# Nanobody variants against a DUF3301 domain-containing protein

The target is a DUF3301 domain-containing protein from Pseudomonadota.

Target sequence: MWDSWEVFALAAIAALAWWWYDSMRARERALAVAGAACQRDGLQFLDETVECVRTRFVRDEEGRLVLRRSYRFEFSDDGHNRRAGSVVMLGATVESLYLEPFLVQ

Starting nanobody, numbered sequentially rather than by an antibody scheme: QVQLQESGGGLVQAGGSLRLSCTTSGRTSDILTLSWFRQAPGEEREFVGAIYLLGGLIDYADSVKGRFTISRDNAKNTFYLQMNSLKTEDTAVYYCAALLILYSPSEEPGYYWGQGTQVTVSS

Here is the predicted structure of the unmutated complex.
Amino acid sequence: MWDSWEVFALAAIAALAWWWYDSMRARERALAVAGAACQRDGLQFLDETVECVRTRFVRDEEGRLVLRRSYRFEFSDDGHNRRAGSVVMLGATVESLYLEPFLVQ
Amino acid sequence: QVQLQESGGGLVQAGGSLRLSCTTSGRTSDILTLSWFRQAPGEEREFVGAIYLLGGLIDYADSVKGRFTISRDNAKNTFYLQMNSLKTEDTAVYYCAALLILYSPSEEPGYYWGQGTQVTVSS
Repeated sequence: MWDSWEVFALAAIAALAWWWYDSMRARERALAVAGAACQRDGLQFLDETVECVRTRFVRDEEGRLVLRRSYRFEFSDDGHNRRAGSVVMLGATVESLYLEPFLVQ
Repeated sequence: QVQLQESGGGLVQAGGSLRLSCTTSGRTSDILTLSWFRQAPGEEREFVGAIYLLGGLIDYADSVKGRFTISRDNAKNTFYLQMNSLKTEDTAVYYCAALLILYSPSEEPGYYWGQGTQVTVSS
């Protein structure tokens, strides 16, 4: 015999698992893009991590909620400085990539 | 500034093949993504496929997966869409688009678009 609270608990667990999986996928993609950008330009990808600094719900034209996530990372062009970069993800797609200007090849 | 010029469109019979080309110029070294979009009359622009130049990932819309192939020739700054097993619903204006890496916080993210090339698939 299943109580209604047990059904709600299972639904909540499934929703949290999906949210975690979606967040992990977005972070993994942002990390790959940041790393590839650093590799392309001979930059040092500092700490080899990205930090999600902003998450917003936006609605597409169909009324569906998608998450727009902004990730920050740091890189060095000379081995001694820290310059900022960011990746903005719209769901699973890259919406933008920003690299603070650098002079080293 | 990136300029994009599509070519290779035309009339083709259903089941046939056609190859579209997109030539890029300007800030081509800063390109993050090269994409194909299409727009049929009275419809919104639809994603067809993309190549992500960082990492080399290629992605396709489900409606064209297995039939269309994206490729790139770096020496010629040319980006291709090979369309096979064409259907009448593939009839549209096909656009090449580029997304650039941003180096200024004041830069607006967005695609640079070509003028488009007409593809017509007859039955």

Every structure and effect on binding below is computed, not measured.

## Trial 1: L57->F + P105->L

Binder L57 in CDR2 rests against target R29, and binder P105 in CDR3 against target Y98. The pair is predicted to improve binding greatly, and the variant becomes the parent sequence. F57 keeps target R29 and adds A32, while L105 stays on target Y98. Added nonpolar contact may explain the gain, but neither substitution is tested alone.

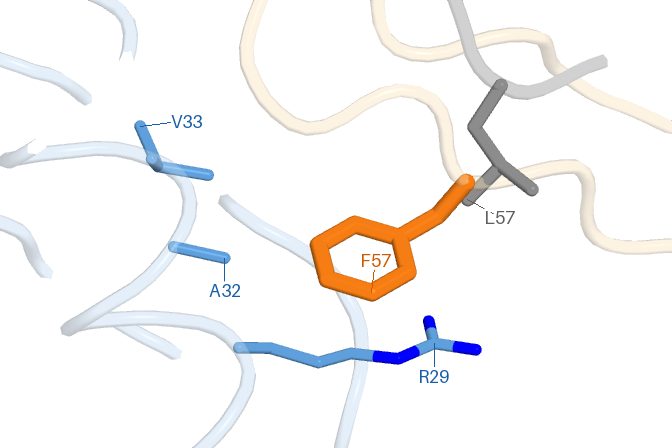
L57->F, with the old side chain in gray, the new one in orange, and target R29, A32 and V33 in blue. Dashes in these pictures mark polar contacts in a single prediction; the description keeps to bonds found in a majority of the models.

## Trial 2: S104->M + L105->Y

In CDR3, S104 only grazes target Y98, while L105 lies against it. The variant ranks lower and is dropped. M104 meets target A84, L99 and E100, with a backbone hydrogen bond to L99. Y105 shifts to target P101, and binder L32 loses target S96. The new contacts apparently fail to make up for those given up.

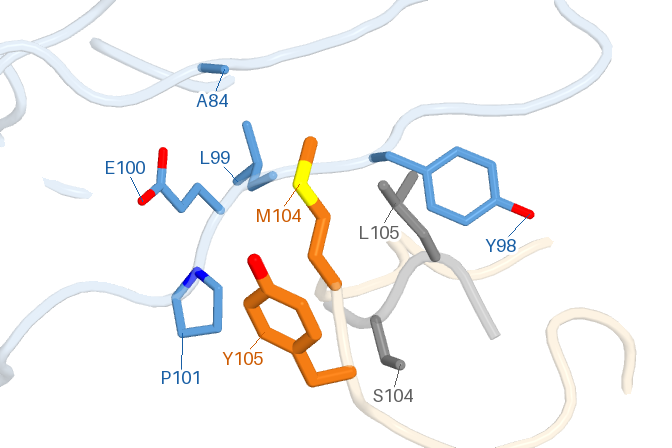
S104->M + L105->Y beside target A84, Y98, L99, E100 and P101.

## Trial 3: L99->R

The binder's L99, in CDR3, touches target E95. With arginine here the nanobody is predicted to bind more tightly, so R99 joins the parent sequence. It keeps that contact and hydrogen-bonds to the E95 backbone, although binder L54 loses target R40. A positively charged hydrogen-bond donor probably suits this acidic spot better than leucine does.

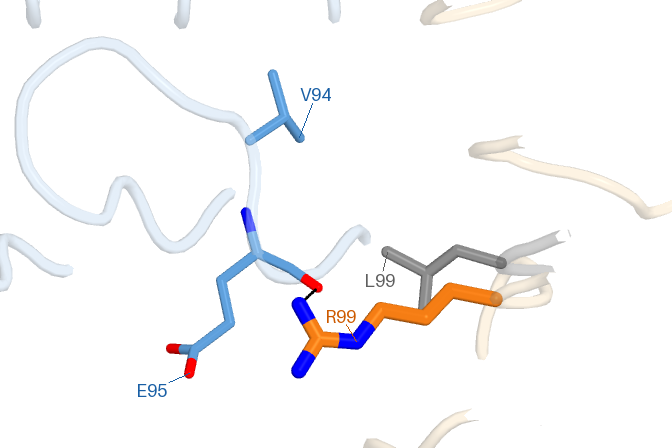
L99->R beside target V94 and E95.

## Trial 4: R99->A + Y111->N

Binder R99 bonds to the backbone of target E95, and Y111, also in CDR3, brushes target E61. The modelled interface deteriorates, and the parent sequence stands. Neither A99 nor N111 holds a lasting contact with the target. Losing the arginine's hydrogen bond is a plausible cause, though the tyrosine may also matter.

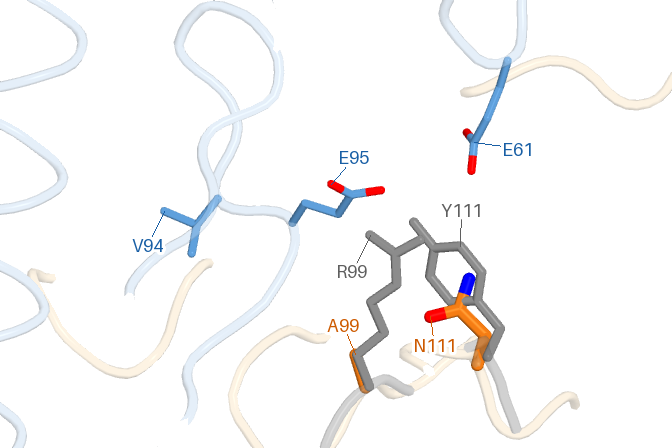
R99->A + Y111->N with target E61, V94 and E95.

## Trial 5: L32->W + L105->G

L32 in CDR1 sits against target S96 and L97, and binder L105 against target Y98. By the model, this variant is much less likely to bind, and it is set aside. W32 spreads along the target strand from V94 to L97, and binder R99 gains a hydrogen bond to the V94 backbone. However, G105 hardly reaches target Y98, and binder Y52 loses target T93. Crowding by tryptophan, the missing leucine at 105, or both could be responsible.

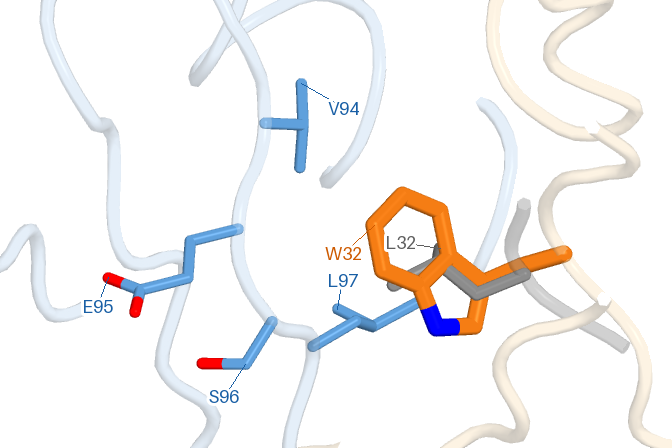
L32->W along target V94, E95, S96 and L97.

## Trial 6: Y52->W + Y103->I

Y52 in CDR2 contacts target T93 and V94. Y103 in CDR3 hydrogen-bonds to target R40 and leans on target L99. The variant ranks far lower and is discarded. The model cannot place it reliably, so there are no new contacts to interpret. Isoleucine lacks the tyrosine hydroxyl and tryptophan needs more room, and either could disturb the fit.

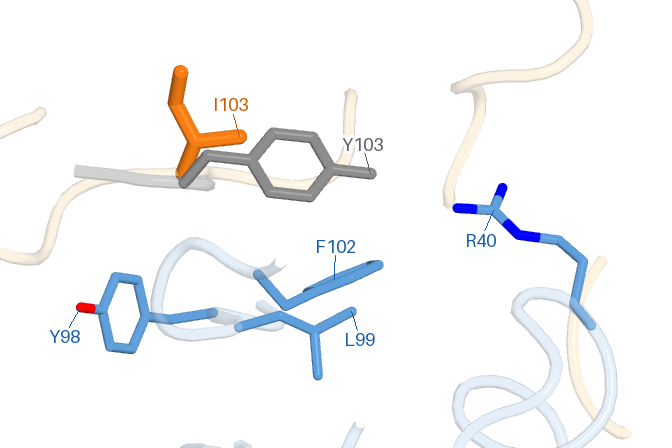
Y103->I with target R40, Y98, L99 and F102.

## Trial 7: G55->D

G55 in CDR2 makes only faint contact with A32 and A36 on the target helix. Predicted binding is essentially unchanged, and the parent sequence keeps glycine. D55 forms a salt bridge with target R29, while binder D59 loses its own bridge to that arginine. One charge pair seems simply to replace another.

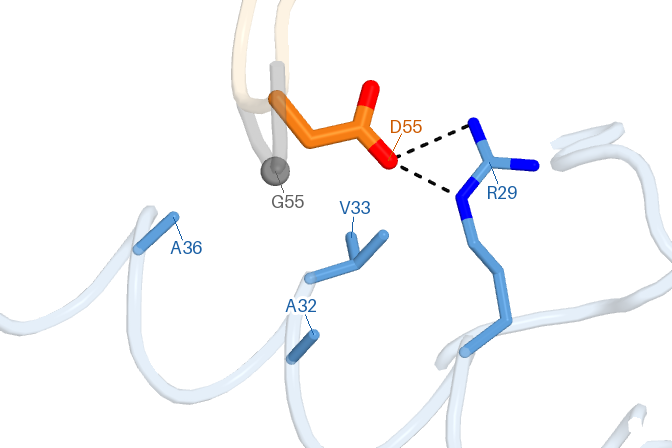
G55->D near target R29, A32, V33 and A36.

## Trial 8: Y52->F

Binder Y52 lies on T93 and V94 of the target strand. The variant ranks about level with the parent sequence and is not adopted. F52 touches the same residues, which suggests that the ring supplies the contact and the hydroxyl adds little.

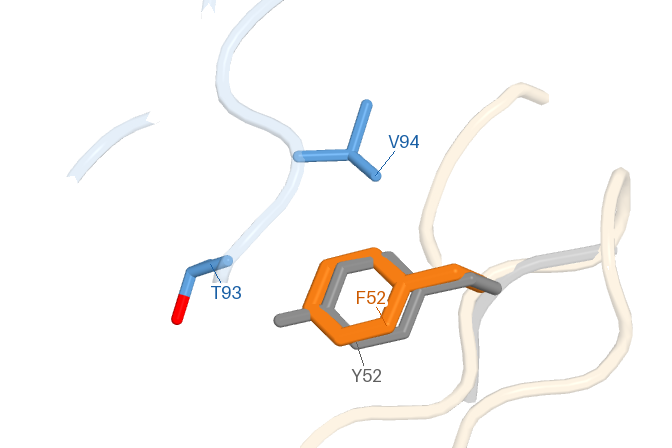
Y52->F against target T93 and V94.

## Trial 9: D59->Q + Y103->W

D59 in CDR2 forms a salt bridge with target R29, while binder Y103 links target R40 and L99. These substitutions are predicted to impair binding severely, and neither is kept. Q59 touches target T93 instead. W103 contacts target L99 and F102 but makes no hydrogen bond to R40. That lost bond is a likely contributor, although the salt bridge disappears with it.

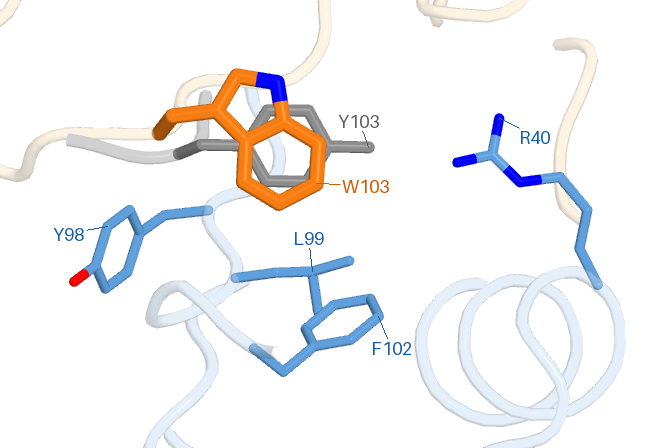
Y103->W among target R40, Y98, L99 and F102.

## Trial 10: I101->V

I101 in CDR3 nestles against target L97 and L99. The model finds no appreciable difference, so isoleucine stays. V101 reaches the same leucines, and binder L54 regains target R40. This hydrophobic patch appears to accept a slightly shorter branched side chain.

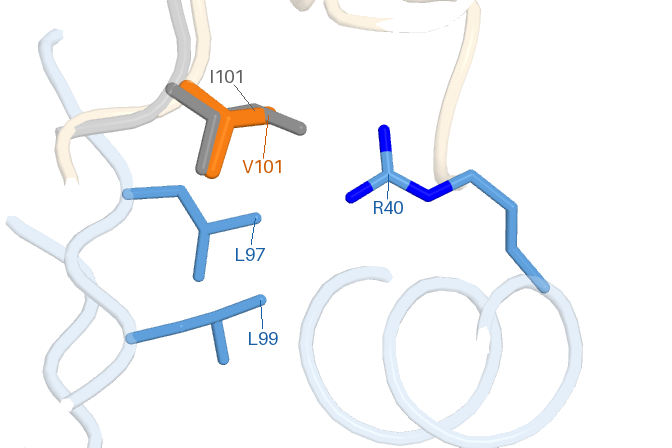
I101->V with target R40, L97 and L99.

## Trial 11: L102->I + Y111->N

L102 in CDR3 pairs its backbone with target L97 and L99 and rests on Y98. Binder Y111 skims target E61. Predicted binding holds steady, and the parent sequence is retained. I102 and N111 reproduce those contacts, and framework F47 gains a backbone hydrogen bond to target E62. The strand pairing uses main-chain atoms, which probably lets a similar side chain stand in.

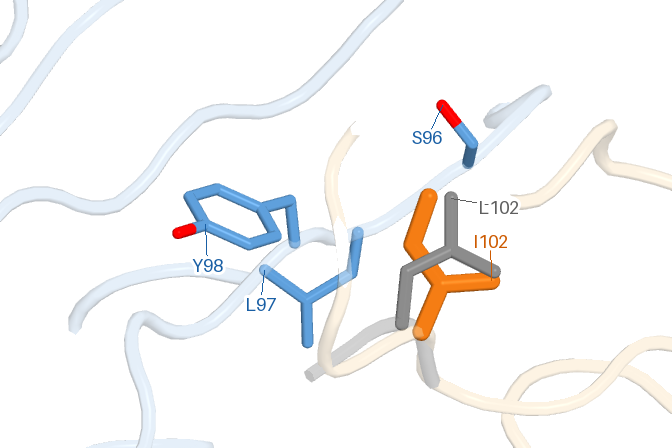
L102->I beside target S96, L97 and Y98.

## Trial 12: F57->T

In the parent sequence, F57 covers target R29, V33 and V94. The threonine variant ranks about the same and is not carried forward. T57 touches only target R29, and binder D59 loses its salt bridge there. Neither that bridge nor the ring's wider reach seems essential.

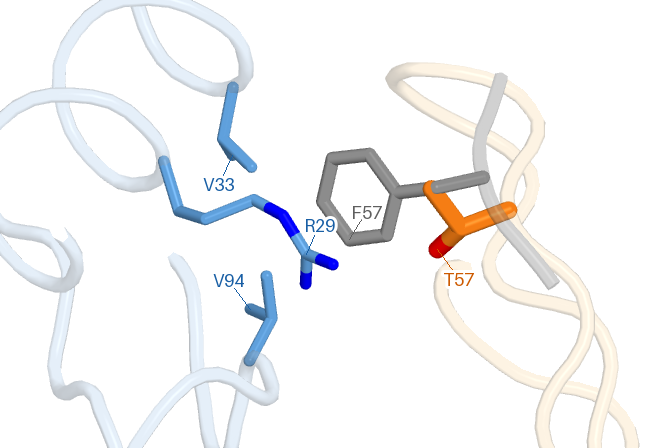
F57->T near target R29, V33 and V94.

## Trial 13: F57->T + L102->K

Binder F57 contacts target R29, V33 and V94, while binder L102 runs along target L97 to L99. The modelled interface is about as good as before, leaving the parent sequence in place. T57 hydrogen-bonds to target R29, and K102 preserves the backbone pairing and the contact with target Y98. Binder D30 gains a salt bridge to target R40 as binder D59 loses its bridge to R29. Lysine's aliphatic stem may substitute for leucine.

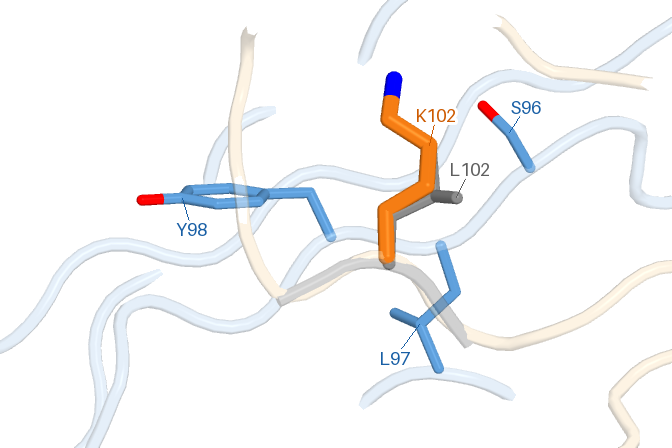
L102->K alongside target S96, L97 and Y98.

## Trial 14: R99->K + I101->F

Binder R99 donates a hydrogen bond to the target E95 backbone, and binder I101 meets target L97 and L99. The model rates this variant far less likely to bind, and it is dropped. No dependable arrangement of the complex emerges, so contacts cannot explain the result. Lysine might miss the backbone bond, or phenylalanine might overfill the space beside the leucines.

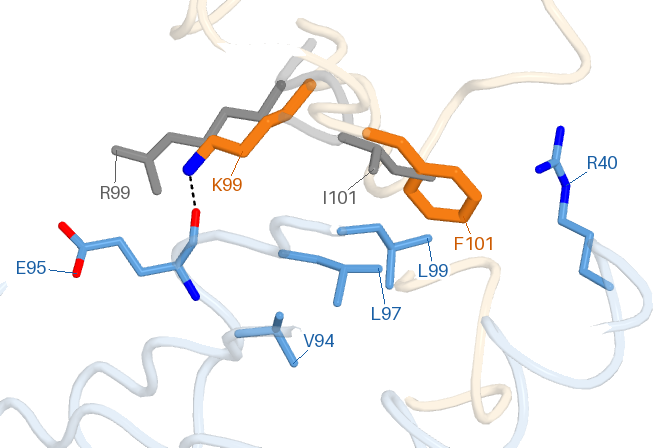
R99->K + I101->F with target R40, V94, E95, L97 and L99.

## Trial 15: L102->W + Y111->K

Binder L102 pairs with the target strand and touches Y98, while binder Y111 is in marginal contact with target E61. The variant is predicted to bind much more weakly and is not kept. W102 retains the strand contacts and K111 forms a salt bridge with target E61, but binder I101 loses target L99. The bulky indole may displace its neighbour, though an effect of the lysine cannot be excluded.

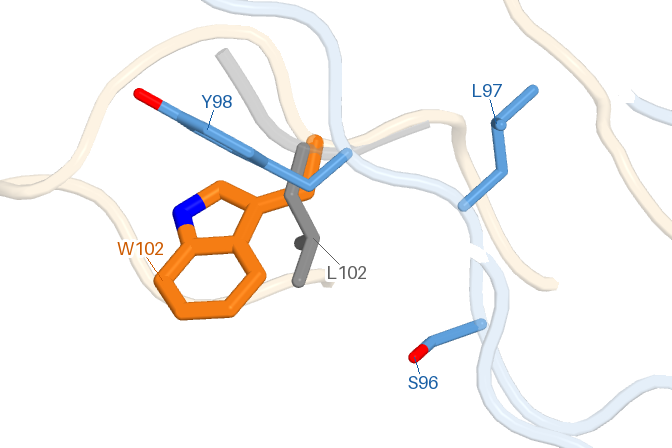
L102->W next to target S96, L97 and Y98.

## Trial 16: Y103->L + Y111->D

Binder Y103 engages target R40 and L99, and binder Y111 sits at the edge of target E61. The modelled interface deteriorates sharply, so the parent sequence stands. L103 only grazes target Y98 and P101, D111 finds no stable partner, and binder I101 loses target L99. Removing Y103 probably loosens this stretch of CDR3, and aspartate may also be repelled by target E61.

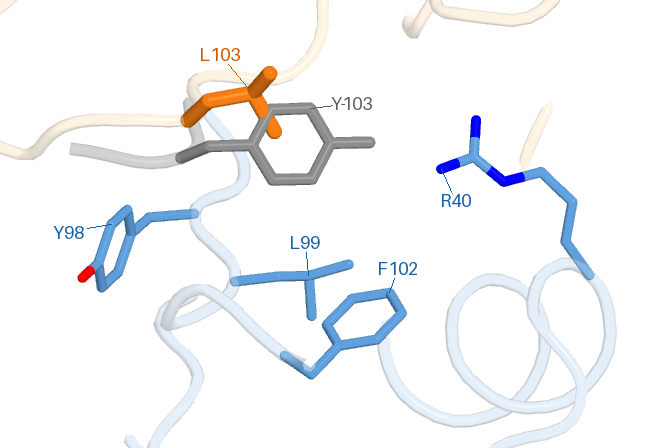
Y103->L with target R40, Y98, L99 and F102.

## Trial 17: S29->T + L54->W

S29 in CDR1 hydrogen-bonds through its backbone to target R40, and L54 in CDR2 lies over target A36 and A37. The pair is predicted to impair binding and is set aside. T29 keeps the bond, W54 adds target V33 and R40, and binder D30 gains a salt bridge to R40. These added contacts do not account for the decline.

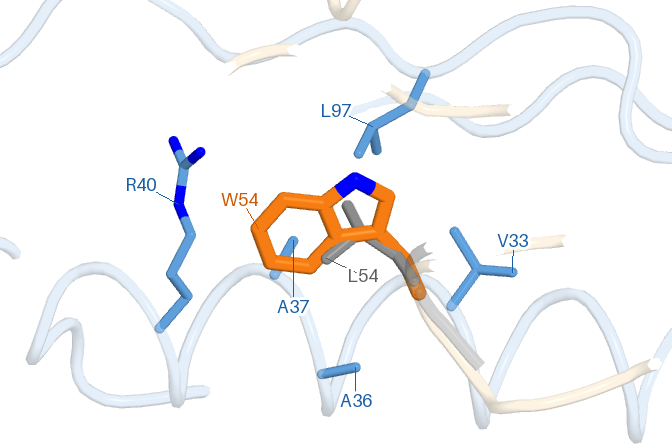
L54->W near target V33, A36, A37, R40 and L97.

## Trial 18: G55->D + F57->I

Binder G55 lightly touches target A32 and A36, and binder F57 spans target R29, V33 and V94. This variant ranks higher and becomes the parent sequence. D55 forms a salt bridge with target R29, and I57 rests against the same arginine. Since G55->D alone is neutral in trial 7, the gain presumably comes from isoleucine or from the combination.

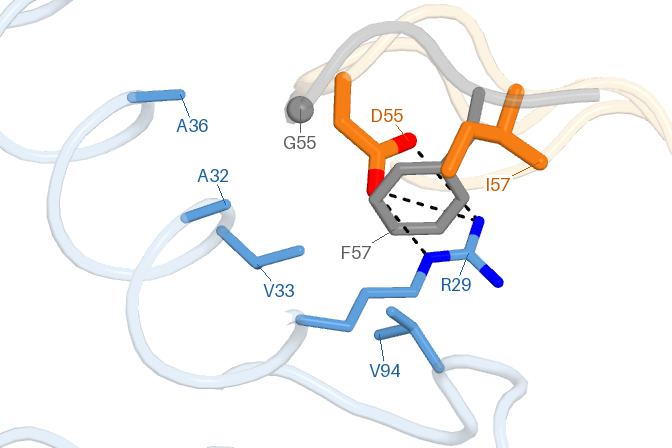
G55->D + F57->I with target R29, A32, V33, A36 and V94.

## Trial 19: I57->T + Y103->P

Binder I57 touches target R29, while binder Y103 bonds to target R40 and lies on L99. Predicted binding is far weaker, and the parent sequence is retained. T57 stays on target R29, but P103 merely brushes target Y98. Binder L102 and P109 pick up target S96 and E95, respectively. However, binder R99 loses its hydrogen bond to target E95, and target L99 loses both its contact with binder I101 and its backbone bond to binder L102. Proline probably distorts the CDR3 backbone, given that threonine at 57 is tolerated in trial 12.

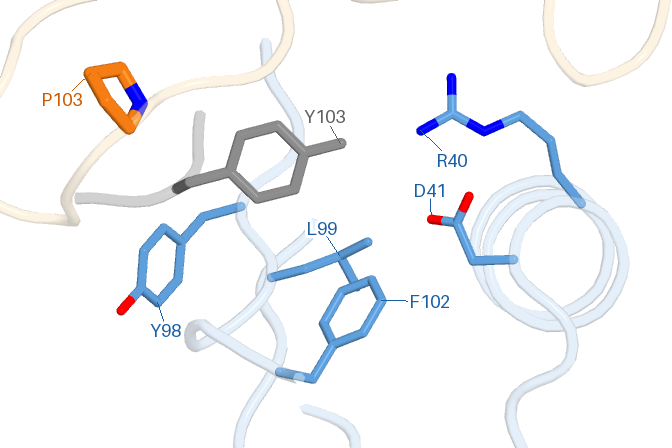
Y103->P among target R40, D41, Y98, L99 and F102.

## The best design and what the target wants

The best design is the variant from trial 18. It carries G55->D + L57->I + L99->R + P105->L relative to the start, ranks far higher than that sequence, and has a confidently predicted interface.

Final sequence: QVQLQESGGGLVQAGGSLRLSCTTSGRTSDILTLSWFRQAPGEEREFVGAIYLLDGIIDYADSVKGRFTISRDNAKNTFYLQMNSLKTEDTAVYYCAARLILYSLSEEPGYYWGQGTQVTVSS

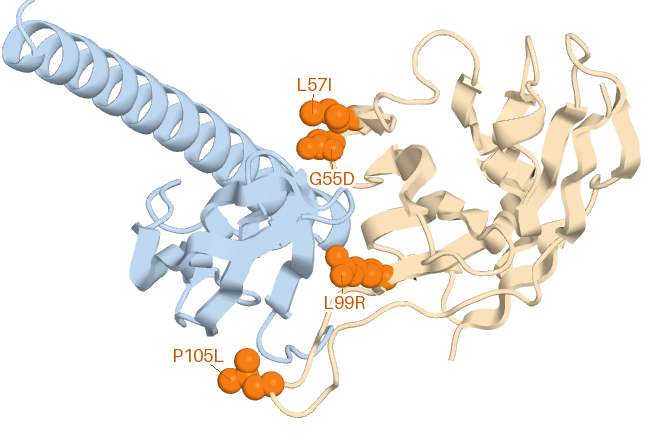
The whole final complex, with the target in pale blue, the binder in pale orange and the side chains that differ from the start as orange spheres.

The predictions favor a CDR3 that runs along the target strand from E95 to L99. On the binder, this means arginine at 99 to reach the target E95 backbone, and isoleucine or valine at 101 against target L97 and L99. Position 102 supplies backbone pairing and accepts leucine, isoleucine or lysine. Tyrosine at 103 ties the strand to R40 on the target helix, and every variant replacing it ranks far lower, though each carries a second substitution. Leucine at 105, against target Y98, is likewise supported only by paired substitutions.

In CDR2, the model favors aspartate at 55 together with isoleucine at 57 around target R29. Leucine at 54 covers the helix alanines, and either tyrosine or phenylalanine at 52 serves against target T93 and V94.

The predictions argue against removing binder R99, Y103 or L105, and for caution with bulk. Variants with tryptophan at binder position 32, 52, 54, 102 or 103, or phenylalanine at 101, all rank lower, although none isolates the large residue. Extra contacts alone do not ensure tighter predicted binding.